Engineer: The target is an FKBP-type peptidyl-prolyl cis-trans isomerase from Flavobacteriaceae, possibly just one domain of it, with this sequence: MTKVNDSTPFPKRGDIAFFDYEVKNMLNKIIYTKDENRPQQYYVDKQEMITGLQDGIKLMKKGETVTFLFPSHMAFGYHGDDKKIGSNQPLIYTVTLNDIKIDSTNTK

The starting design is a 72-residue minibinder: PDERYIVAFPQDGVFYTINILVRKDGTIAIRPENEGIDEFYTAKGLVLEIGDERYVFRNVEELLQFFAEYYQ

The two are predicted to dock like this:
Amino acid sequence: MTKVNDSTPFPKRGDIAFFDYEVKNMLNKIIYTKDENRPQQYYVDKQEMITGLQDGIKLMKKGETVTFLFPSHMAFGYHGDDKKIGSNQPLIYTVTLNDIKIDSTNTK
Amino acid sequence: PDERYIVAFPQDGVFYTINILVRKDGTIAIRPENEGIDEFYTAKGLVLEIGDERYVFRNVEELLQFFAEYYQ
């Protein structure tokens, strides 16, 4: 019997989310391309990222591409990222969730 | 294909998220949470209520401009 892949669960605490992303400013100009960012392996709620992305990942299903609009407080805030993102910058993240590795405690 | 936008916005010291679906024909549907779509783009445009204010958007570009100003 071929196992039917139900790829629709949302990522939960302890799962591993595999995603790519690009970042734009609110003038819709690219700040970081997808190629500039390494593919991400993120332990949901067990690893620090900008707050907006930590929350946003849990709203995605495997295979989705979602565009997030974050105020600066949910991104890099006053400090920026010491690279291309300055102080108090709201951001547009376009995120593709490529895979979810389900934690054994979340298999129900 | 339809495009999904999730917008974080602050109100009264709390951040909310809005799930926005941009349909293939350019119309916009809004939900305050990440469940199915119950709202349609009206003939006058998509209506977004934040507090006592009403905003009407005809397309994604107007929505982006609004949130660019709102986030200031």

How does it sit?

Analyst: The structures and binding effects here are all computed, so they may be mistaken. The binder's first strand pairs with a target strand, through backbone hydrogen bonds from R4, I6 and A8 to the target's T67 and L69. The binder's first helix lies alongside, with L64, F67 and Y71 against target L69 and A68 against target M26. From the second strand, binder F15 reaches the target's P71, H73 and M74.

Engineer: Each round alters the parent, the best design so far. What comes of A to L at position 8 with Y to I at position 71?

Analyst: Predicted binding is weaker, and the variant has no reliable pose. In the parent, A8 touches target M74, while Y71 covers the target's M26, L69, F70, P71 and P90 and hydrogen-bonds to the L69 backbone. Isoleucine has neither ring nor hydroxyl, a plausible cost, though the leucine could also matter.

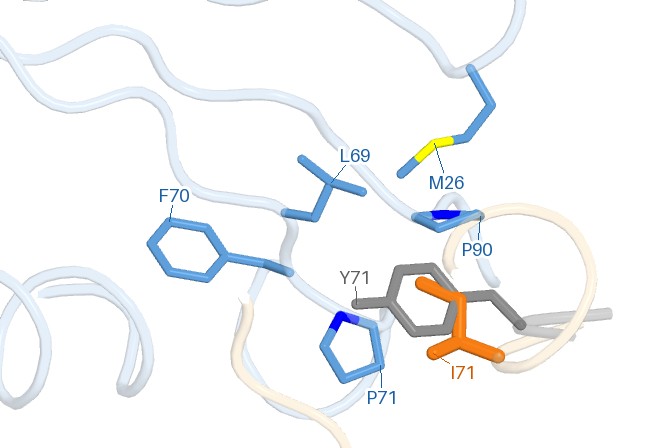
Y to I at position 71 near target M26, L69, F70, P71 and P90, with the old side chain gray, the new one orange and target residues blue. Throughout, dashed lines are the polar contacts of just the one model drawn; a bond that most other predictions lack is treated as absent in the text.

Engineer: What about R to Q at position 4 and A to L at position 68?

Analyst: That pair scores below the parent, with its placement uncertain. Binder R4 forms a salt bridge with target E64 and a hydrogen bond to the backbone of target L59. Neutral glutamine cannot keep the salt bridge, but I can't separate that from putting leucine beside target M26.

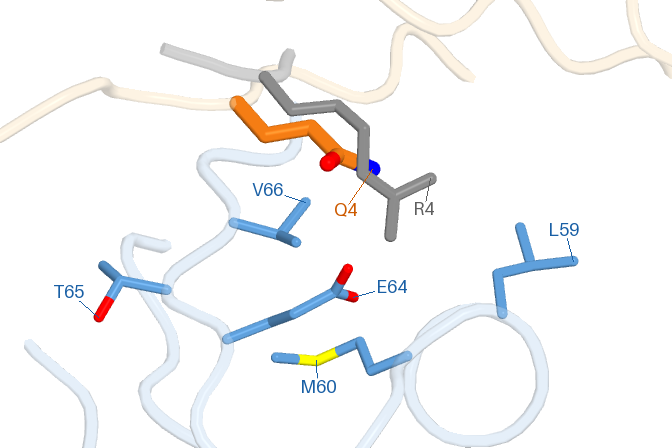
R to Q at position 4, with target L59, E64 and V66.

Engineer: Next come I to F at position 6, L to M at position 64 and Y to D at position 71.

Analyst: Predicted affinity is lower, and no dependable pose emerges. The parent's I6 nestles against the target's L59, V66 and F68, where a rigid ring might not fit. Methionine alters the packing on target L69, and aspartate brings charge to the largely nonpolar patch under Y71. Any of them could be responsible.

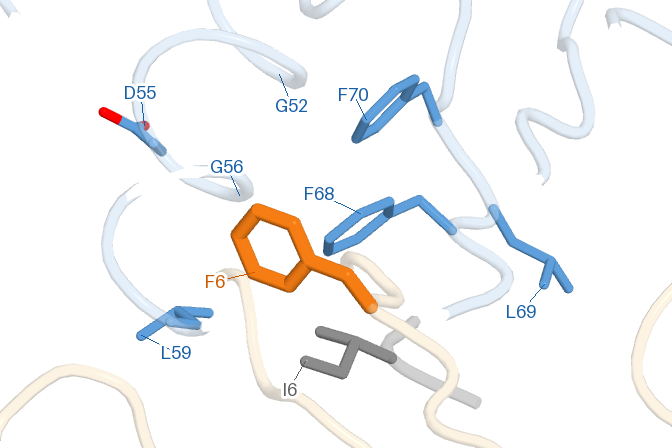
I to F at position 6, with target L59, F68 and L69.

Engineer: How do P to V at position 10 and F to I at position 15 fare?

Analyst: The variant is inferior by the score, and its pose is unresolved. Binder P10 only grazes target P71, whereas F15 rests on the target's P71, H73 and M74. A shorter, branched isoleucine may cover that surface less well, although this round doesn't isolate it.

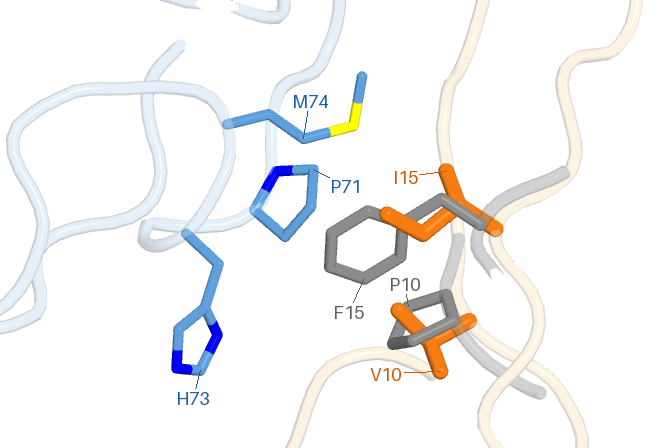
F to I at position 15 and P to V at position 10, near target P71, H73 and M74.

Engineer: And Y to M at position 5, with F to Q at position 15?

Analyst: Together they are predicted to diminish binding, leaving no trustworthy arrangement to inspect. Binder Y5 lies over the target's T67 and L69. Both substitutions trade a flat ring for a flexible chain, and glutamine is also polar, so lost packing is a reasonable guess.

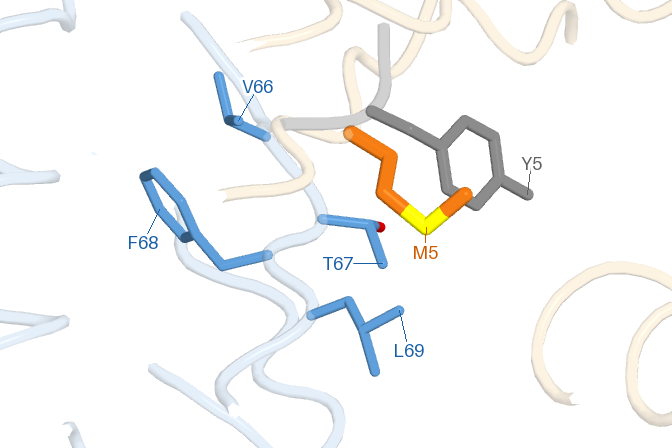
Y to M at position 5, with target T67 and L69.

Engineer: What happens with F to Y at position 9 and F to L at position 67?

Analyst: Predicted binding weakens, and the docking is uncertain. Binder F9 has no lasting contact with the target, while binder F67 leans on target L69. Leucine might reach it less well, or either substitution might disturb the binder's own packing.

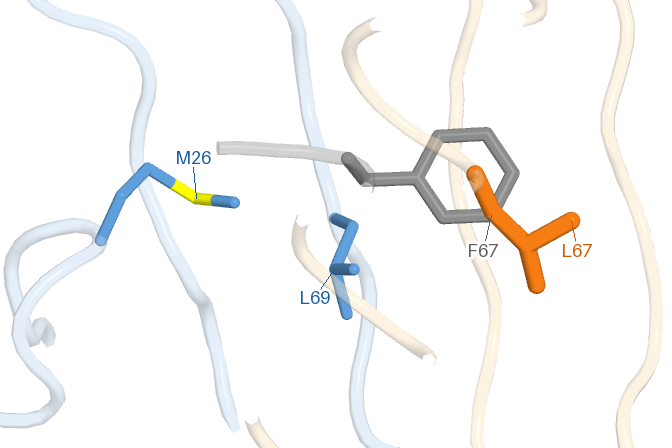
F to L at position 67, laid onto the parent's pose, near target M26 and L69.

Engineer: What does P to V at position 10 do alone?

Analyst: It scores below the parent, again without a settled pose. The proline's faint contact with target P71 hardly explains that. Proline restricts the backbone, so it may help shape this end of the strand. This also means the earlier paired loss can't simply be blamed on position 15.

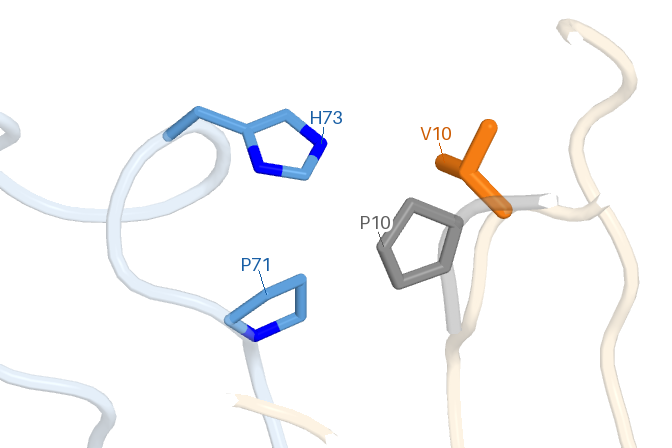
P to V at position 10, beside target P71 and H73.

Engineer: Now take V to I at position 7 and Y to M at position 71.

Analyst: Predicted affinity falls, and the binder can't be placed with confidence. Binder V7 touches target L69, and isoleucine is a modest enlargement with the same branching. Methionine gives up the tyrosine's ring and hydrogen bond, making it the likelier cause, though that is an inference.

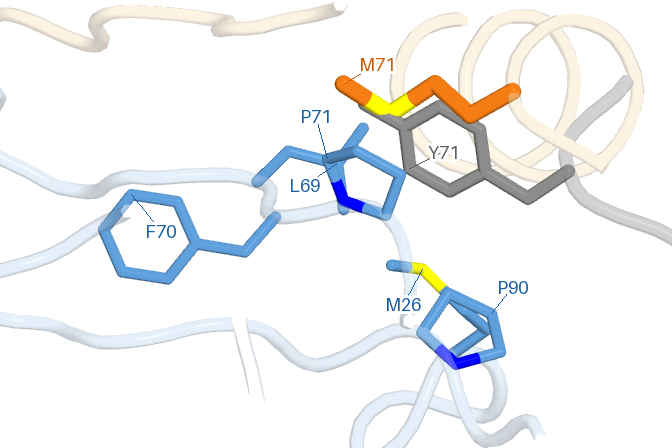
Y to M at position 71, with target M26, L69, F70, P71 and P90.

Engineer: What about V to I at position 7, A to F at position 8 and A to F at position 68?

Analyst: Predicted binding is stronger, and this becomes the parent. Binder F8 keeps alanine's backbone bond to target L69 and its contact with M74, and also reaches the target's D55, G56, F68 and F70. Binder I7 still meets target L69, and binder F68 still meets target M26. The ring at 8 plausibly fills space that alanine leaves empty, but the credit belongs to the trio.

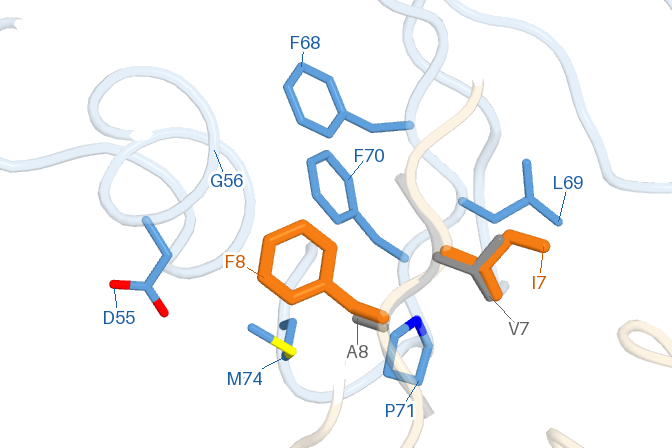
A to F at position 8 and V to I at position 7, among target D55, G56, F68, L69, F70 and M74.

Engineer: On that parent, what does Y to F at position 71 do?

Analyst: Predicted affinity is much lower. Only a hydroxyl is removed, yet along with the hydrogen bond to the target's L69 backbone goes the packing on M26, F70, P71 and P90. The ring touches only L69. I infer that the hydroxyl holds it in place in this parent, consistent with the losses in every round that replaces this tyrosine.

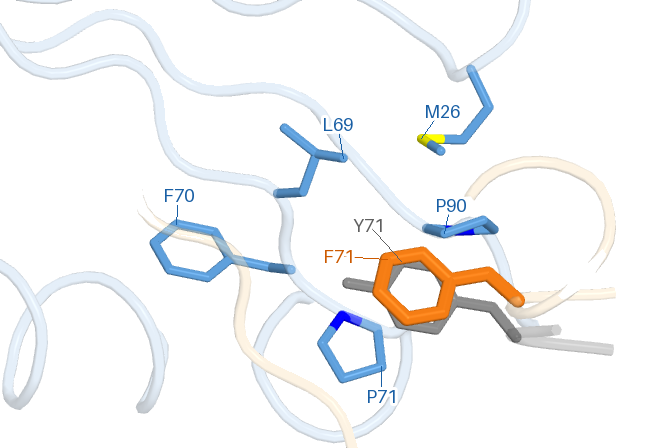
Y to F at position 71, with target M26, L69, F70, P71 and P90.

Engineer: Next are E to P at position 35 and E to F at position 61.

Analyst: They are predicted to boost binding, and both carry forward. Binder position 35 is in a loop, with no steady target contact either way. On the helix, E61 also has none, but F61 settles against the target's M26, L27, N28 and I92, a mostly nonpolar patch that suits a ring.

Contacts shift elsewhere too. Binder Q65 hydrogen-bonds to the target's M26 backbone, and binder F68 gains target L69 and F70. Binder Y71 loses target M26, F70 and its hydrogen bond, so that bond seems dispensable in this arrangement. The new patch probably helps, though the proline may contribute.

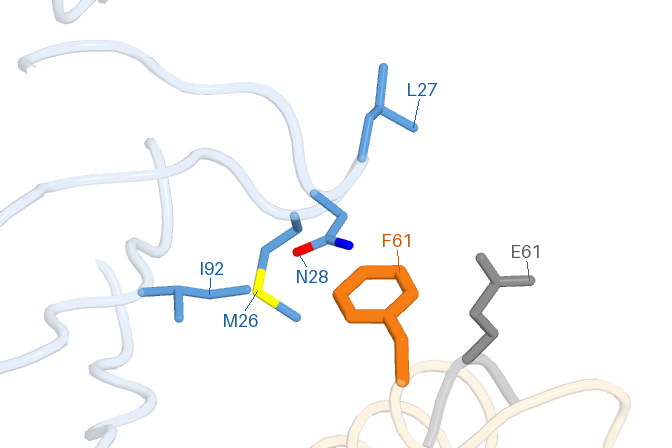
E to F at position 61, with target M26, L27, N28 and I92.

Engineer: How about Y to F at position 5 and Q to N at position 72?

Analyst: The result is superior by the score and takes over as parent. Binder F5 rests on target T67, as the tyrosine does by this stage. In a binder loop, N72 brushes target P71, where glutamine has no regular contact. Such small differences don't explain the gain.

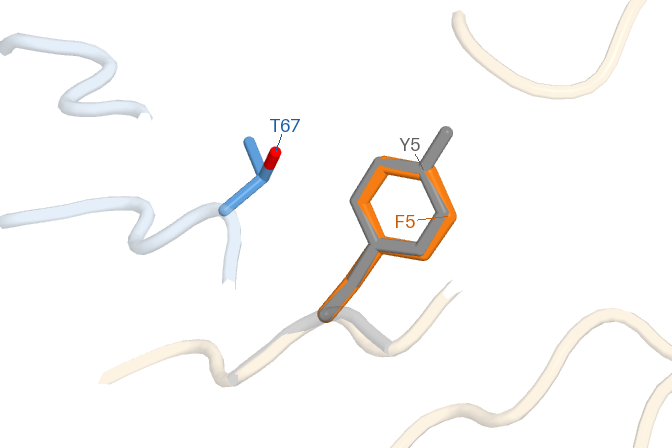
Y to F at position 5, beside target T67.

Engineer: Then F to N at position 5 with F to Y at position 8?

Analyst: Predicted binding is far weaker, with no credible pose. Asparagine removes the binder's ring over target T67 and favors strands less. Tyrosine adds a hydroxyl where binder F8 fits against the target's D55, G56, F68, F70 and M74. Either could hurt.

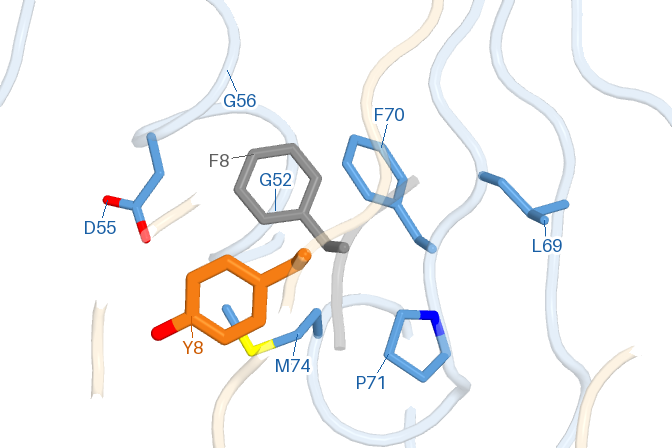
F to Y at position 8, with target D55, G56, F70 and M74.

Engineer: What of F to Q at position 5, F to N at position 8 and L to D at position 64?

Analyst: This variant scores far below the parent, and its position on the target is undetermined. Three hydrophobic binder side chains turn polar at once, including L64, which would now present a charge to target L69. Losing so much nonpolar packing probably explains it, though the shares are unknown.

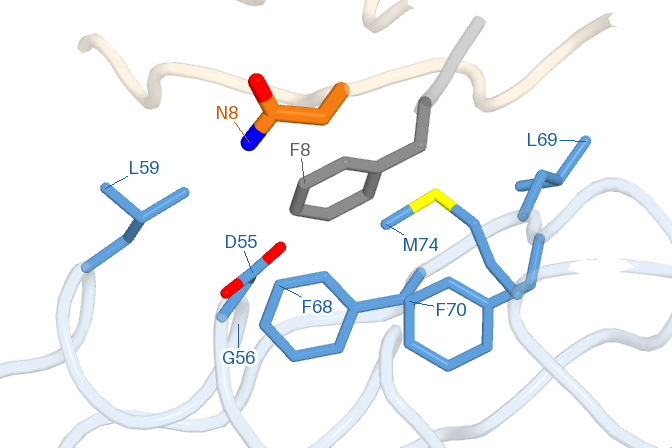
F to N at position 8, laid onto the parent's pose, near target D55, G56, F68, F70 and M74.

Engineer: And I to L at position 7, F to A at position 15 and L to G at position 64?

Analyst: Predicted affinity drops. Binder L7 keeps target L69, but A15 holds only target M74 and loses P71. Binder G64 no longer touches L69, and glycine tends to destabilize helices. Binder P10 picks up target P71, and F61 gains target L69 while losing N28. Binder F68 slips off target M26 and L69. The neighbors apparently cannot make up for the smaller side chains.

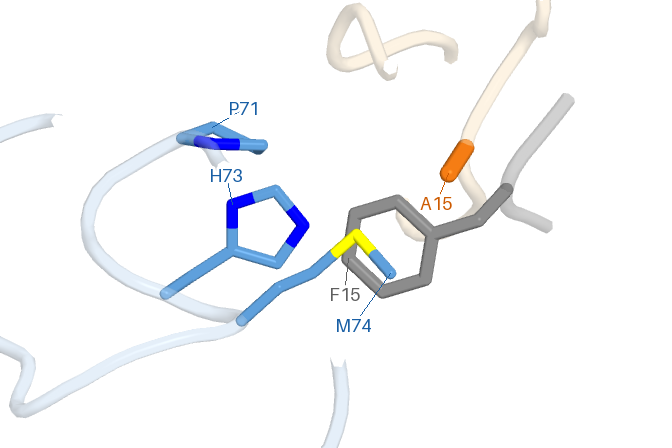
F to A at position 15, with target P71, H73 and M74.

Engineer: What comes of F to W at position 5 and F to Y at position 8?

Analyst: The pair is inferior by the score. Binder W5 still touches target T67, and Y8 adds hydrogen bonds to target D55 and the G56 backbone. Binder Y71 gains packing on target M26, P71 and P90, but F61 loses target N28 and I92, and binder F68 loses target L69. The new bonds may not repay the cost of burying a hydroxyl, or either larger side chain may shift the binder.

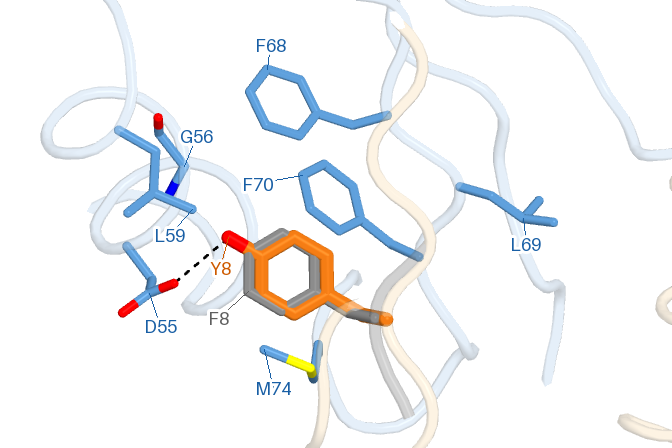
F to Y at position 8, with target D55, G56, F68, F70 and M74.

Engineer: What does Q to V at position 65 do?

Analyst: Predicted binding is stronger, so the valine stays. In this parent, binder Q65 only skims target M26, and V65 does the same. A nonpolar side chain may suit those surroundings, but the contacts don't account for the improvement.

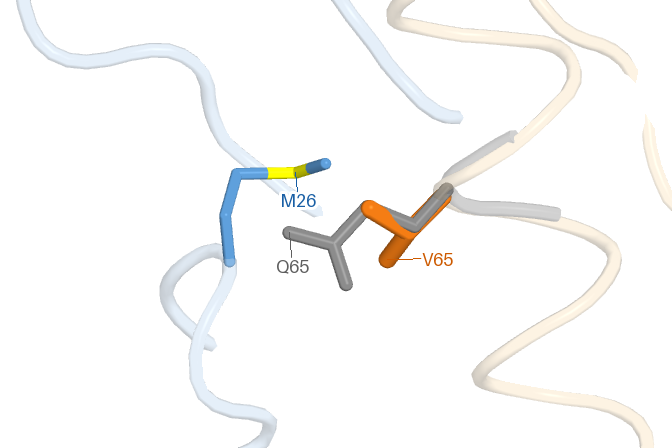
Q to V at position 65, beside target M26.

Engineer: Which design is best overall?

Analyst: That one, which scores far above the start and has a confidently predicted interface. It carries F5, I7, F8, P35, F61, V65, F68 and N72, and its sequence is: PDERFIIFFPQDGVFYTINILVRKDGTIAIRPENPGIDEFYTAKGLVLEIGDERYVFRNVFELLVFFFEYYN

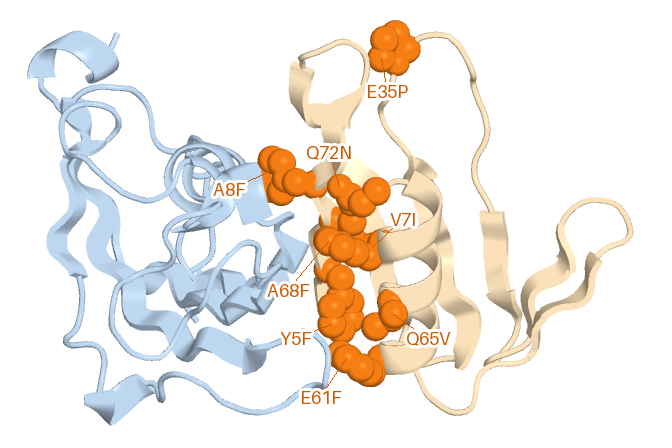
The final complex, with the target pale blue, the binder pale orange and side chains that differ from the start as orange spheres.

Engineer: So what does this target want from a binder?

Analyst: The predictions favor a strand paired with the target's T67 and L69, surrounded by nonpolar packing. On that binder strand, they favor arginine at 4 for target E64, phenylalanine at 5 over T67, and isoleucines at 6 and 7 against L59, V66, F68 and L69. Phenylalanine at 8 reaches target D55, G56, F70 and M74, and another at 15 covers P71 and M74.

On the binder's helix, they favor phenylalanine at 61 for the target's L27 and I92 patch, leucine at 64 for L69, valine at 65, and phenylalanine at 68 spanning target M26, L69, F70, P71 and P90.

They disfavor replacing binder P10 or Y71, although Y71 is tested only before the helix contacts shift. Variants with polar side chains at 5, 8 or 64, or smaller ones at 15, also score lower, even when they add hydrogen bonds. Those substitutions come in groups, so the broad pattern is firmer than the case for any one position.